The target was the C-terminal region of a TonB protein from Chitinophaga.

Target sequence: MNVFTQVDHMPEYPGGKAALAKFLVKNFRYPEQEQFQATFFCRFVIDTTGKVIAAGILNKSLAEWSPAERALVNAVTKMPKWKPGSCAGKVVPVLFVLPLRL

Starting nanobody, numbered sequentially along the chain: QVQLQESGGGLVQAGGSLRLSCAASGSTIFLYLMGWYRQAPGKQRELLASITRGGSTNYADSVKDRFTISRDNAKNTVYLQINSLKPEDTAVYYCNSKASVLPYVTLDYWGQGTQVTVSS

The predicted pose of the binder on its target:
């Protein structure tokens, strides 16, 4: 699958960035740990149907994810369908990098 | 549902003290930045004090020696101790939380407010 990183129209979360922020506040269940991680770089693909697939943490294998990163990936996989991205009038799968700062 | 609920207001004589509480529910990451504001009739809402999750505080000059903000993360609760109260402190006191989980997006959550009335 050819995944795009630069397109004419990026995928859009239903209701925009404010709705996405509210989703994360509600659904990101930060684990009970004493060590606080403030910064995250979650990555996933929005496919041509708007489905979130291939969710993970940028530049890390599964074995390297912290407990908080695992919780974030779990929340991201629960997102509703997005409006898919497009390039030259065609719907294409798009890599999305979601930076989070608590 | 993210909710903030203030309590602890009331009528108090000048020179007295009150302890205001703000209980937060609906998100654990919501406790990042908490603040207390007040609004007297006919005036703009003003920031009195703020506290980060790590405990760093900031105060308005007008209240710095009389008011103390604190938090109890285990109870998801922020407090404002208000001492040496003056009639000029009469206002509705509001709790606020700011969540800036995404770049360029700040979510503001407000309580309904609690009335503080200071009599002469």
């Amino acid at each position: 699958m050819n995944v795009f990183t630069q397109v004419d129209h990026m995928p859009e979360y239903p209701g925009g960035k404010a709705a996405l922020a509210k989703f994360l506040v509600k659904n990101f269940r930060y684990p009970e740990q004493e060590q606080f991680q403030a910064t995250f770089f979650c990555r996933f693909v929005i496919d041509t149907t708007g489905k979130v697939i291939a969710a993970g943490i940028l530049n890390k294998s599964l074995a390297e994810w912290s407990p908080a990163e695992r919780a974030l990936v779990n929340a991201v996989t629960k997102m509703p369908k997005w409006k898919p991205g497009s390039c030259a009038g065609k719907v294409v799968p798009v890599l999305f990098v979601l930076p989070l700062r608590l | 549902q993210v909710q903030l609920q203030e309590s602890g207001g009331g009528l108090v004589q000048a020179g007295g003290s009150l302890r205001l509480s703000c209980a937060a529910s609906g998100s654990t990451i919501f406790l990042y930045l908490m603040g207390w504001y007040r609004q007297a009739p006919g005036k703009q809402r003003e920031l009195l004090a703020s506290i980060t999750r790590g405990g760093s505080t900031n105060y308005a000059d007008s209240v710095k020696d009389r008011f103390t903000i604190s938090r109890d993360n285990a109870k998801n609760t922020v407090y404002l101790q208000i001492n040496s109260l003056k009639p000029e402190d009469t206002a509705v006191y509001y709790c606020n939380s700011k969540a800036s989980v995404l770049p360029y997006v700040t979510l503001d959550y407000w309580g309904q407010g609690t009335q503080v009335t200071v009599s002469s």

All structures and binding outcomes described here were computed, and none was measured.

## Mutant 1

The first edit to the starting nanobody was proline 103 to tyrosine, in CDR3, where the proline lay against target Pro99. The edit was predicted to reduce affinity sharply, and no reliable binding pose emerged. Proline restricts the backbone, so its loss may have loosened the loop. The starting design remained the running best.

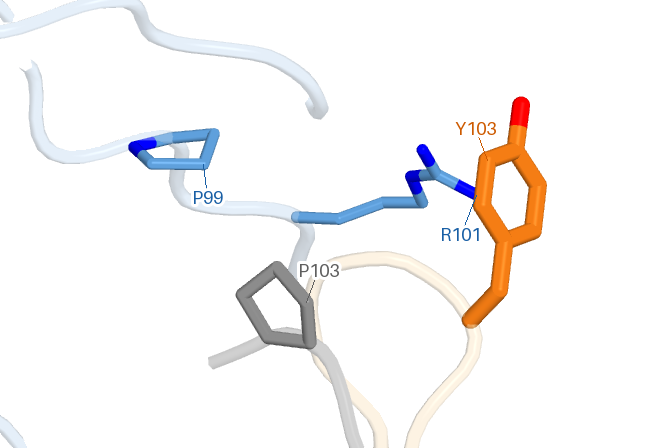
Proline 103 to tyrosine, overlaid on the earlier pose near target Pro99 and Arg101, with the old side chain gray, the new one orange and target residues blue. Here and below, any dashes link polar atoms that lie close in one sampled model; the description keeps to bonds found in a majority of the models.

## Mutant 2

Two CDR3 edits were combined, alanine 99 to leucine and serine 100 to asparagine. The alanine had only grazed target Val25, and the serine target Arg101. The double change hurt predicted binding severely and was discarded. Without a dependable model of the complex, neither edit could be singled out as the cause.

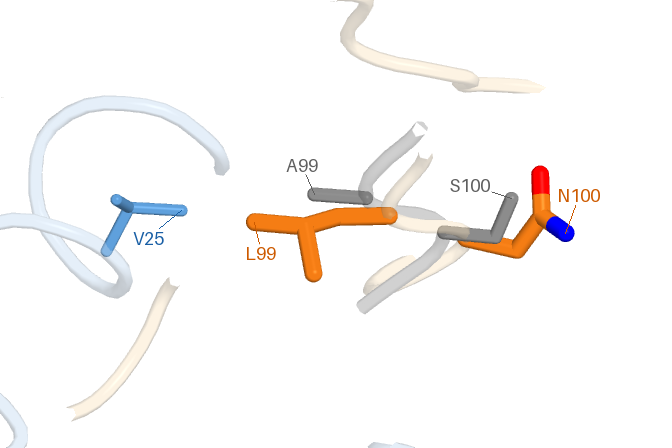
Alanine 99 to leucine and serine 100 to asparagine, with target Val25.

## Mutant 3

Valine 101 was changed to aspartate. This CDR3 valine had packed against target Ala21 and Val25 and shared a backbone hydrogen bond with target Arg101. In this binder, the edit greatly reduced predicted binding and was dropped. No credible pose was found, possibly because a carboxylate is costly to bury against nonpolar helix residues.

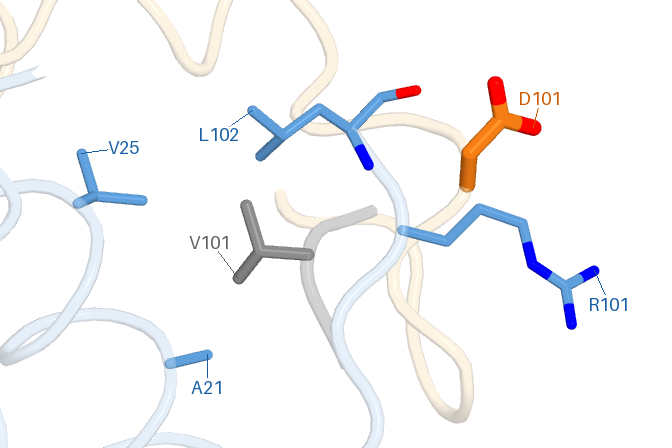
Valine 101 to aspartate, overlaid on the earlier pose beside target Ala21, Val25, Arg101 and Leu102.

## Mutant 4

Alanine 99 to leucine was made alone, at the CDR3 position that brushed target Val25. Predicted binding went down, the pose was uncertain, and the alanine was retained. The loss was smaller than in mutant 2, suggesting that asparagine 100 had added to the damage there.

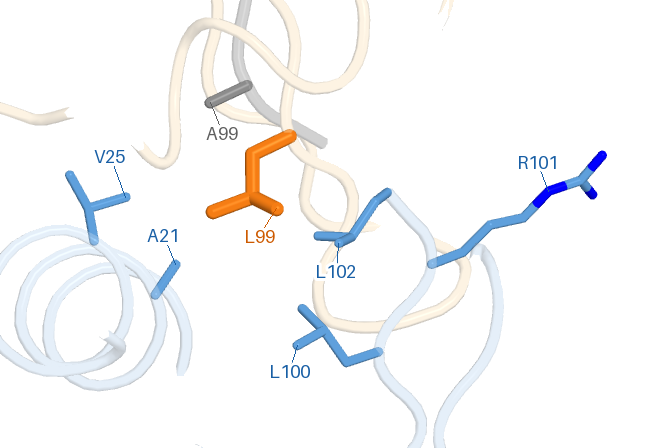
Alanine 99 to leucine, with target Ala21, Val25 and Leu100 to Leu102.

## Mutant 5

The same alanine 99, at the edge of target Val25, was changed to arginine. Compared with the running best, this mutant was predicted to have lower affinity and was set aside. It could not be placed with confidence. A charged side chain may have been poorly suited to the nonpolar surface around Val25.

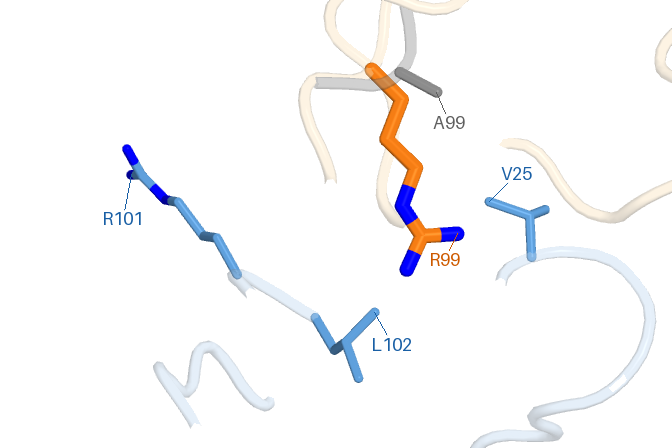
Alanine 99 to arginine, with target Val25, Arg101 and Leu102.

## Mutant 6

Leucine 102 of CDR3 was changed to serine. The leucine had nestled among target Leu20, Ala21 and Leu24 on a helix and Leu98 on a strand. The change hurt predicted binding and was not kept. No trustworthy pose resulted, and a small polar residue probably left this hydrophobic site underfilled.

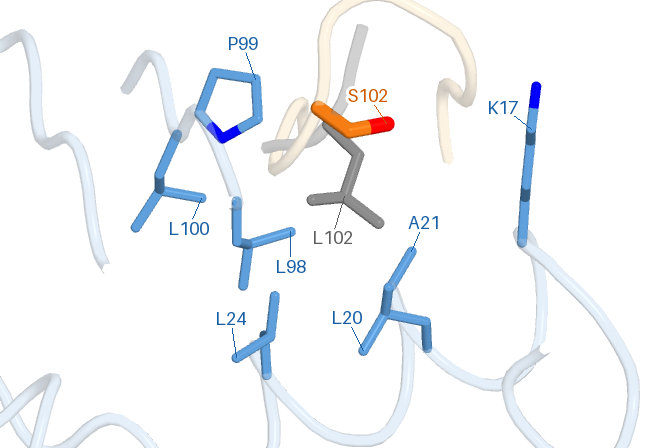
Leucine 102 to serine, with target Leu20, Ala21, Leu24 and Leu98.

## Mutant 7

Leucine 102 to aspartate altered the same binder contact with target Leu20, Ala21, Leu24 and Leu98. The edit reduced modelled binding steeply, left the pose unresolved and was rejected. Aspartate resembles leucine in its branching, so the heavier loss than with serine plausibly reflected a charge in nonpolar surroundings.

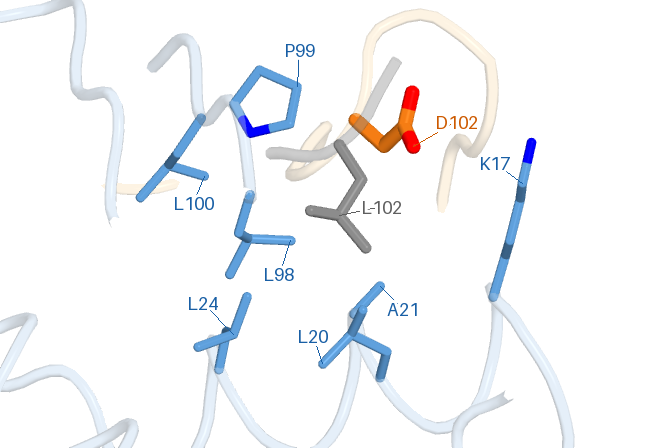
Leucine 102 to aspartate, with target Leu20, Ala21, Leu24 and Leu98.

## Mutant 8

Binder leucine 102, seated between the target's helix and its strand residue Leu98, was next changed to tyrosine. Predicted binding fell, with no reliable pose, and the starting design stayed the running best. Together, the substitutions suggested a site that preferred a medium aliphatic side chain to a polar group or a broad ring.

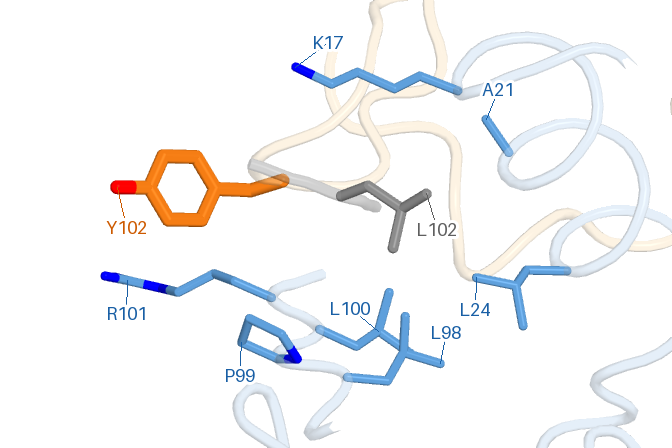
Leucine 102 to tyrosine, with target Ala21, Leu24, Leu98 and Leu100.

## Mutant 9

Arginine 53 to proline, in CDR2, was paired with alanine 99 to phenylalanine, in CDR3. The arginine had rested on target Phe36, and the alanine had lightly touched target Val25. The pair was predicted to enhance affinity greatly, and this mutant became the running best.

The pose shifted. Pro53 contacted target Phe36 and Leu102, while Phe99 packed against target Ala21, Leu24, Val25 and Leu100. In CDR1, Phe30 gained target Tyr30, and Leu31 gained target Phe28 and Leu102. Binder Ser27 and Ile29 left target Val25, giving up the serine's hydrogen bond to its backbone. Broader hydrophobic packing probably outweighed these losses, although the gain could not be assigned to either edit alone.

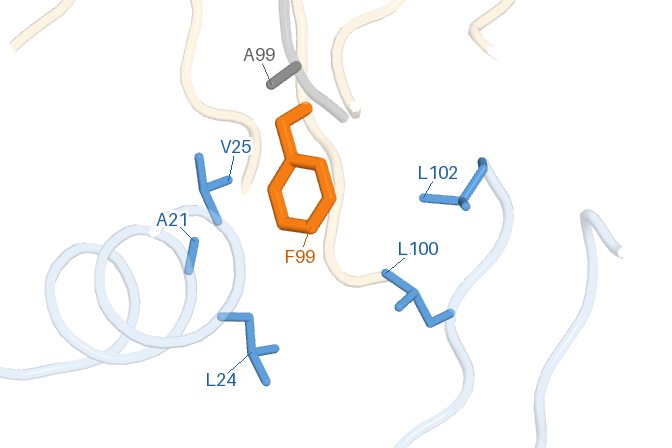
Alanine 99 to phenylalanine, with target Ala21, Leu24, Val25, Leu100 and Leu102.

## Mutant 10

Phenylalanine 99 of the new running best was changed to glycine. Its ring had covered target Ala21, Leu24, Val25 and Leu100. The change hurt predicted binding badly and was discarded. No convincing pose remained, presumably because glycine removed this packing and made CDR3 more flexible.

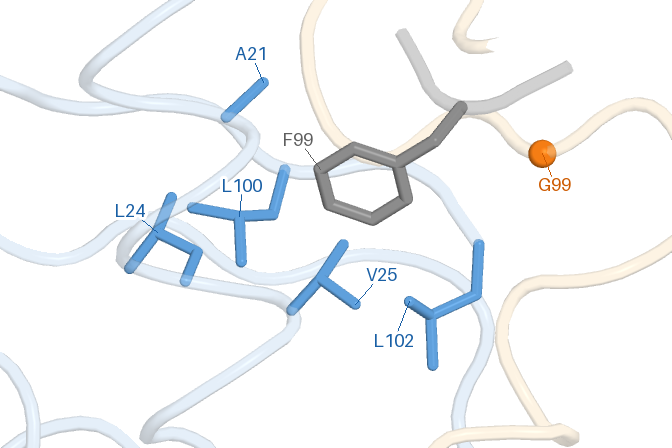
Phenylalanine 99 to glycine, with target Ala21, Leu24, Val25 and Leu100.

## Mutant 11

Proline 53, which lay against target Phe36 and Leu102, was changed to asparagine. In this binder, the edit strongly reduced predicted binding, and the proline was kept. The complex could not be modelled reliably. A polar amide may have matched these nonpolar partners poorly, and CDR2 may also have missed proline's rigidity.

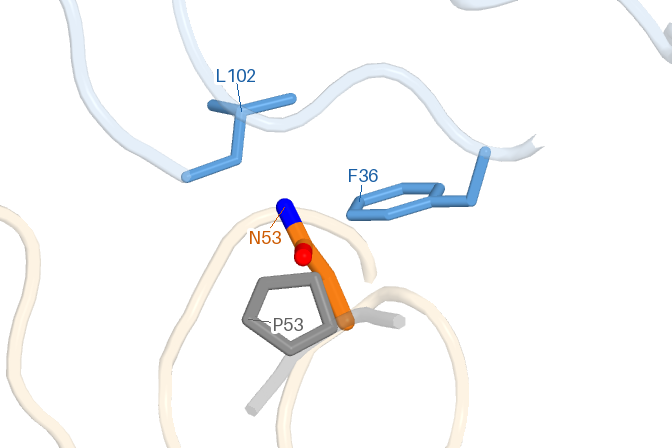
Proline 53 to asparagine, with target Phe36 and Leu102.

## Mutant 12

Leucine 31 to isoleucine altered a CDR1 residue that touched target Val25, Phe28 and Leu102. Predicted binding went down sharply, no dependable pose was obtained, and the edit was dropped. Isoleucine has the same volume but branches nearer the backbone, so shape probably mattered here beyond hydrophobicity.

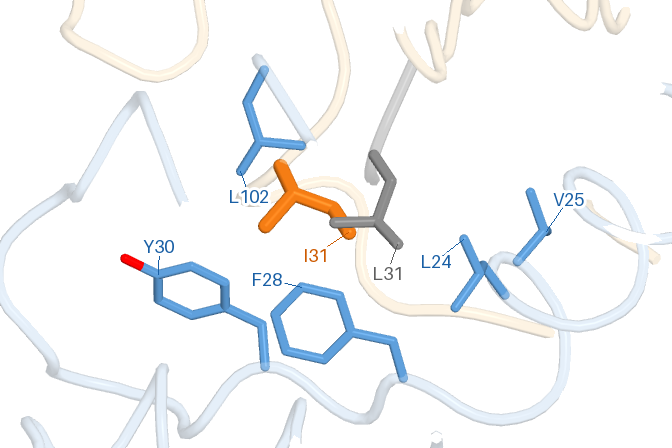
Leucine 31 to isoleucine, with target Val25, Phe28, Tyr30 and Leu102.

## Mutant 13

Leucine 31 to phenylalanine was combined with proline 53 to arginine, a return to the starting residue. The leucine had contacted target Val25, Phe28 and Leu102, and the proline target Phe36 and Leu102. This mutant was predicted to have much lower affinity than the running best and was rejected. Its pose was uncertain, and either edit, or both, could have disturbed packing around target Leu102.

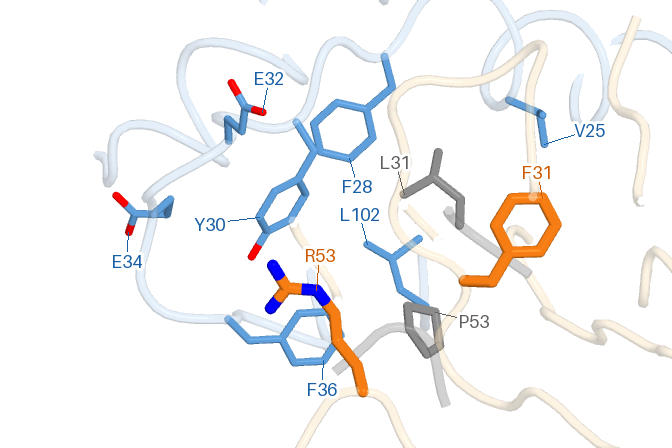
Leucine 31 to phenylalanine and proline 53 to arginine, with target Val25, Phe28, Phe36 and Leu102.

## Mutant 14

Proline 53 to histidine placed a different ring at the CDR2 contact with target Phe36 and Leu102. The change hurt predicted binding severely, gave no credible pose and was not carried forward. As with asparagine, the result suggested that this position needed proline's compact nonpolar surface or its constrained backbone.

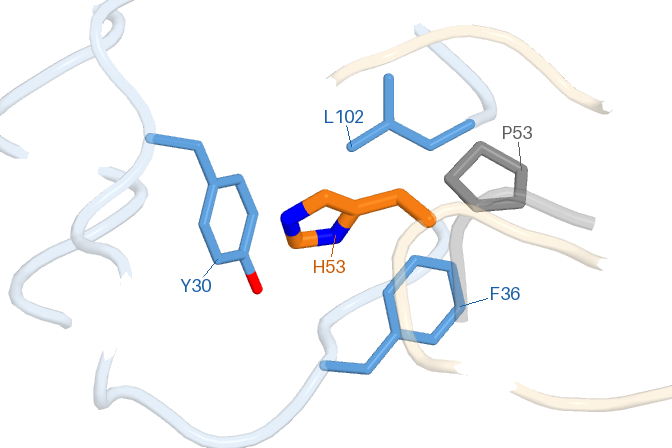
Proline 53 to histidine, with target Tyr30, Phe36 and Leu102.

## Mutant 15

Phenylalanine 99 to isoleucine and leucine 107 to phenylalanine were made together in CDR3. The phenylalanine had packed against target Ala21, Leu24, Val25 and Leu100, and the leucine against target Ala21 and Lys22. The pair greatly reduced predicted binding and was discarded. Moving the aromatic bulk may have spoiled the fit along the helix, but the pose was unresolved and the edits' effects could not be separated.

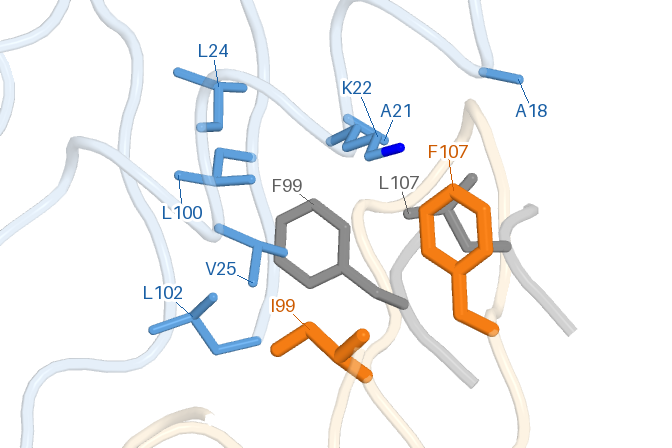
Phenylalanine 99 to isoleucine and leucine 107 to phenylalanine, with target Ala21, Lys22, Leu24, Val25 and Leu100.

## Mutant 16

Phenylalanine 99 to leucine changed only the residue spanning target Ala21, Leu24, Val25 and Leu100. Predicted binding dropped steeply, with no reliable pose, so mutant 9 remained the running best. Leucine had also fared poorly here in the starting design, which suggested that the reach and flat face of the phenyl ring mattered.

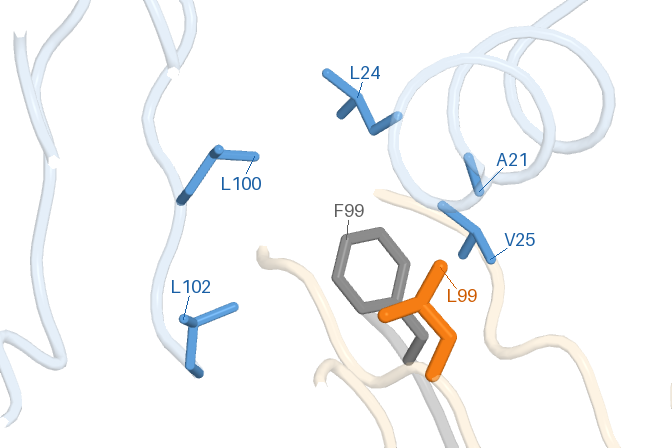
Phenylalanine 99 to leucine, with target Ala21, Leu24, Val25 and Leu100.

## Mutant 17

Tyrosine 104, a CDR3 residue resting on target Lys17, was changed to arginine. The edit was predicted to enhance affinity, and the mutant became the running best. Arg104 made no persistent target contact, although binder Leu31 gained one with target Tyr30. The local contacts did not explain the improvement, particularly as arginine and lysine carry the same charge.

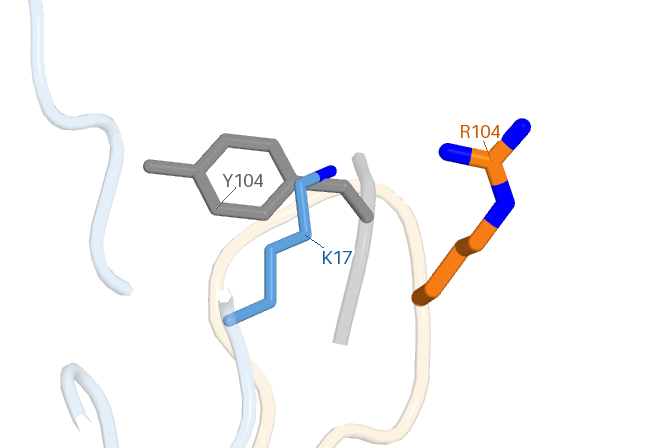
Tyrosine 104 to arginine near target Lys17, with the earlier binder overlaid on the new pose.

## Mutant 18

Leucine 31, now touching target Phe28, Tyr30 and Leu102, was changed to tyrosine. The change hurt predicted binding and was not kept. The tyrosine retained those partners, reached target Val25 and hydrogen-bonded to the backbone of target Phe28 and Tyr30, but binder Phe99 lost target Leu24. The larger ring may have disturbed neighbouring packing, and its hydrogen bonds may not have repaid the cost of burying a hydroxyl.

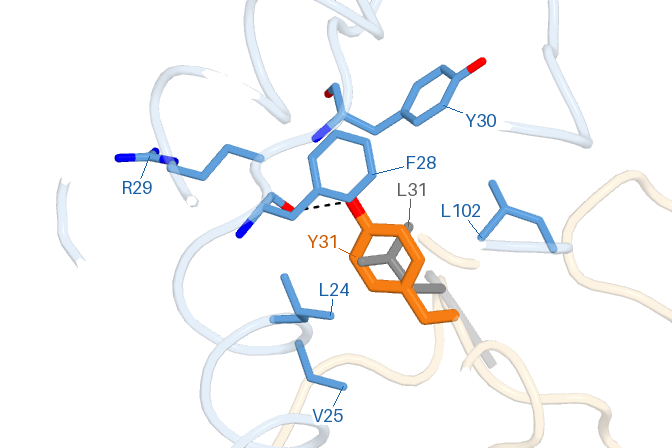
Leucine 31 to tyrosine, with target Leu24, Val25, Phe28, Tyr30 and Leu102.

## Mutant 19

Valine 101 was changed to alanine. In the running best, this CDR3 valine only skimmed target Ala21, Leu24, Leu98 and Pro99. In this binder, the edit boosted predicted binding and was carried forward.

Ala101 packed against target Leu100, Arg101 and Leu102 and formed the backbone hydrogen bond with Arg101 seen in the starting design. Binder Leu102 gained target Leu20 and Ala21, and binder Phe30 gained target Phe36. Meanwhile, Pro53 lost target Leu102, and Phe99 lost target Leu24 and Leu100. The smaller side chain probably let CDR3 settle closer to the target strand.

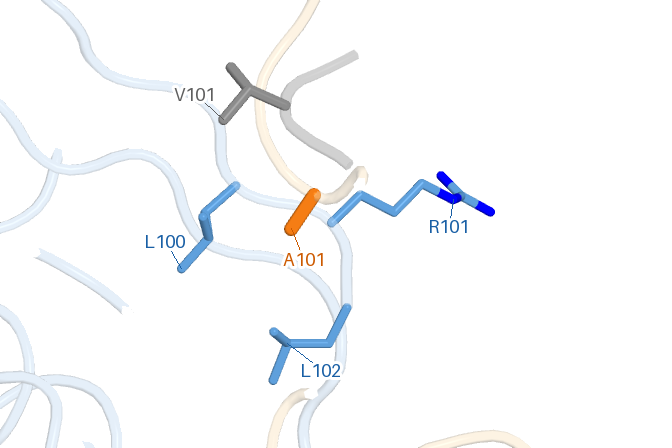
Valine 101 to alanine beside target Leu100, Arg101 and Leu102, with the earlier binder overlaid on the new pose.

## Final design and target preferences

Mutant 19 was the best design overall, carrying arginine 53 to proline, alanine 99 to phenylalanine, valine 101 to alanine and tyrosine 104 to arginine. Its interface was modelled with confidence, and it was predicted to bind far better than the starting nanobody.

Final sequence: QVQLQESGGGLVQAGGSLRLSCAASGSTIFLYLMGWYRQAPGKQRELLASITPGGSTNYADSVKDRFTISRDNAKNTVYLQINSLKPEDTAVYYCNSKFSALPRVTLDYWGQGTQVTVSS

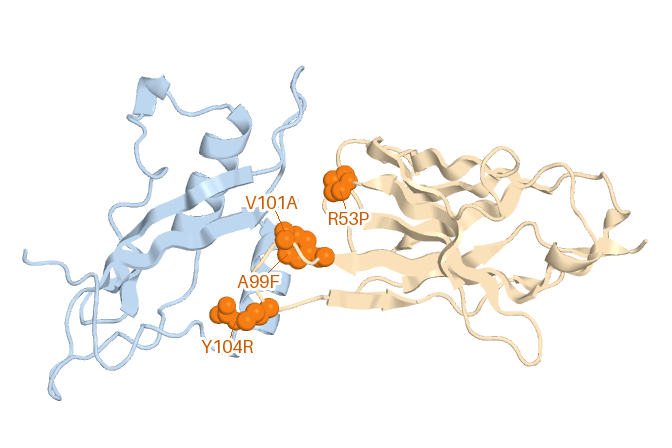
The final complex, with the target pale blue, the binder pale orange and side chains that differ from the start as orange spheres.

The predictions favored a largely hydrophobic interface with closely matched shapes. In CDR3, they favored phenylalanine at 99 over target Ala21 and Val25, and leucine at 102 among target Leu20, Ala21, Leu24, Leu98 and Leu100. Position 101 was best served by a small nonpolar residue whose backbone paired with target Arg101, and position 103 by proline against target Pro99. Binder Val105 and Leu107 covered more of the helix, though neither was varied alone. Arg104 was preferred to tyrosine for unclear reasons, despite lying near the like charge of target Lys17.

On the target's loops, the predictions favored binder Leu31 against Phe28, Tyr30 and Leu102, and binder Pro53 against Phe36, with binder Phe30 adding aromatic packing. They disfavored aspartate at binder positions 101 and 102, serine or tyrosine at 102, tyrosine at 103, polar residues at 53, and glycine, leucine or arginine at 99. At position 31, neither isoleucine's similar size nor tyrosine's extra hydrogen bonds made up for the loss of leucine.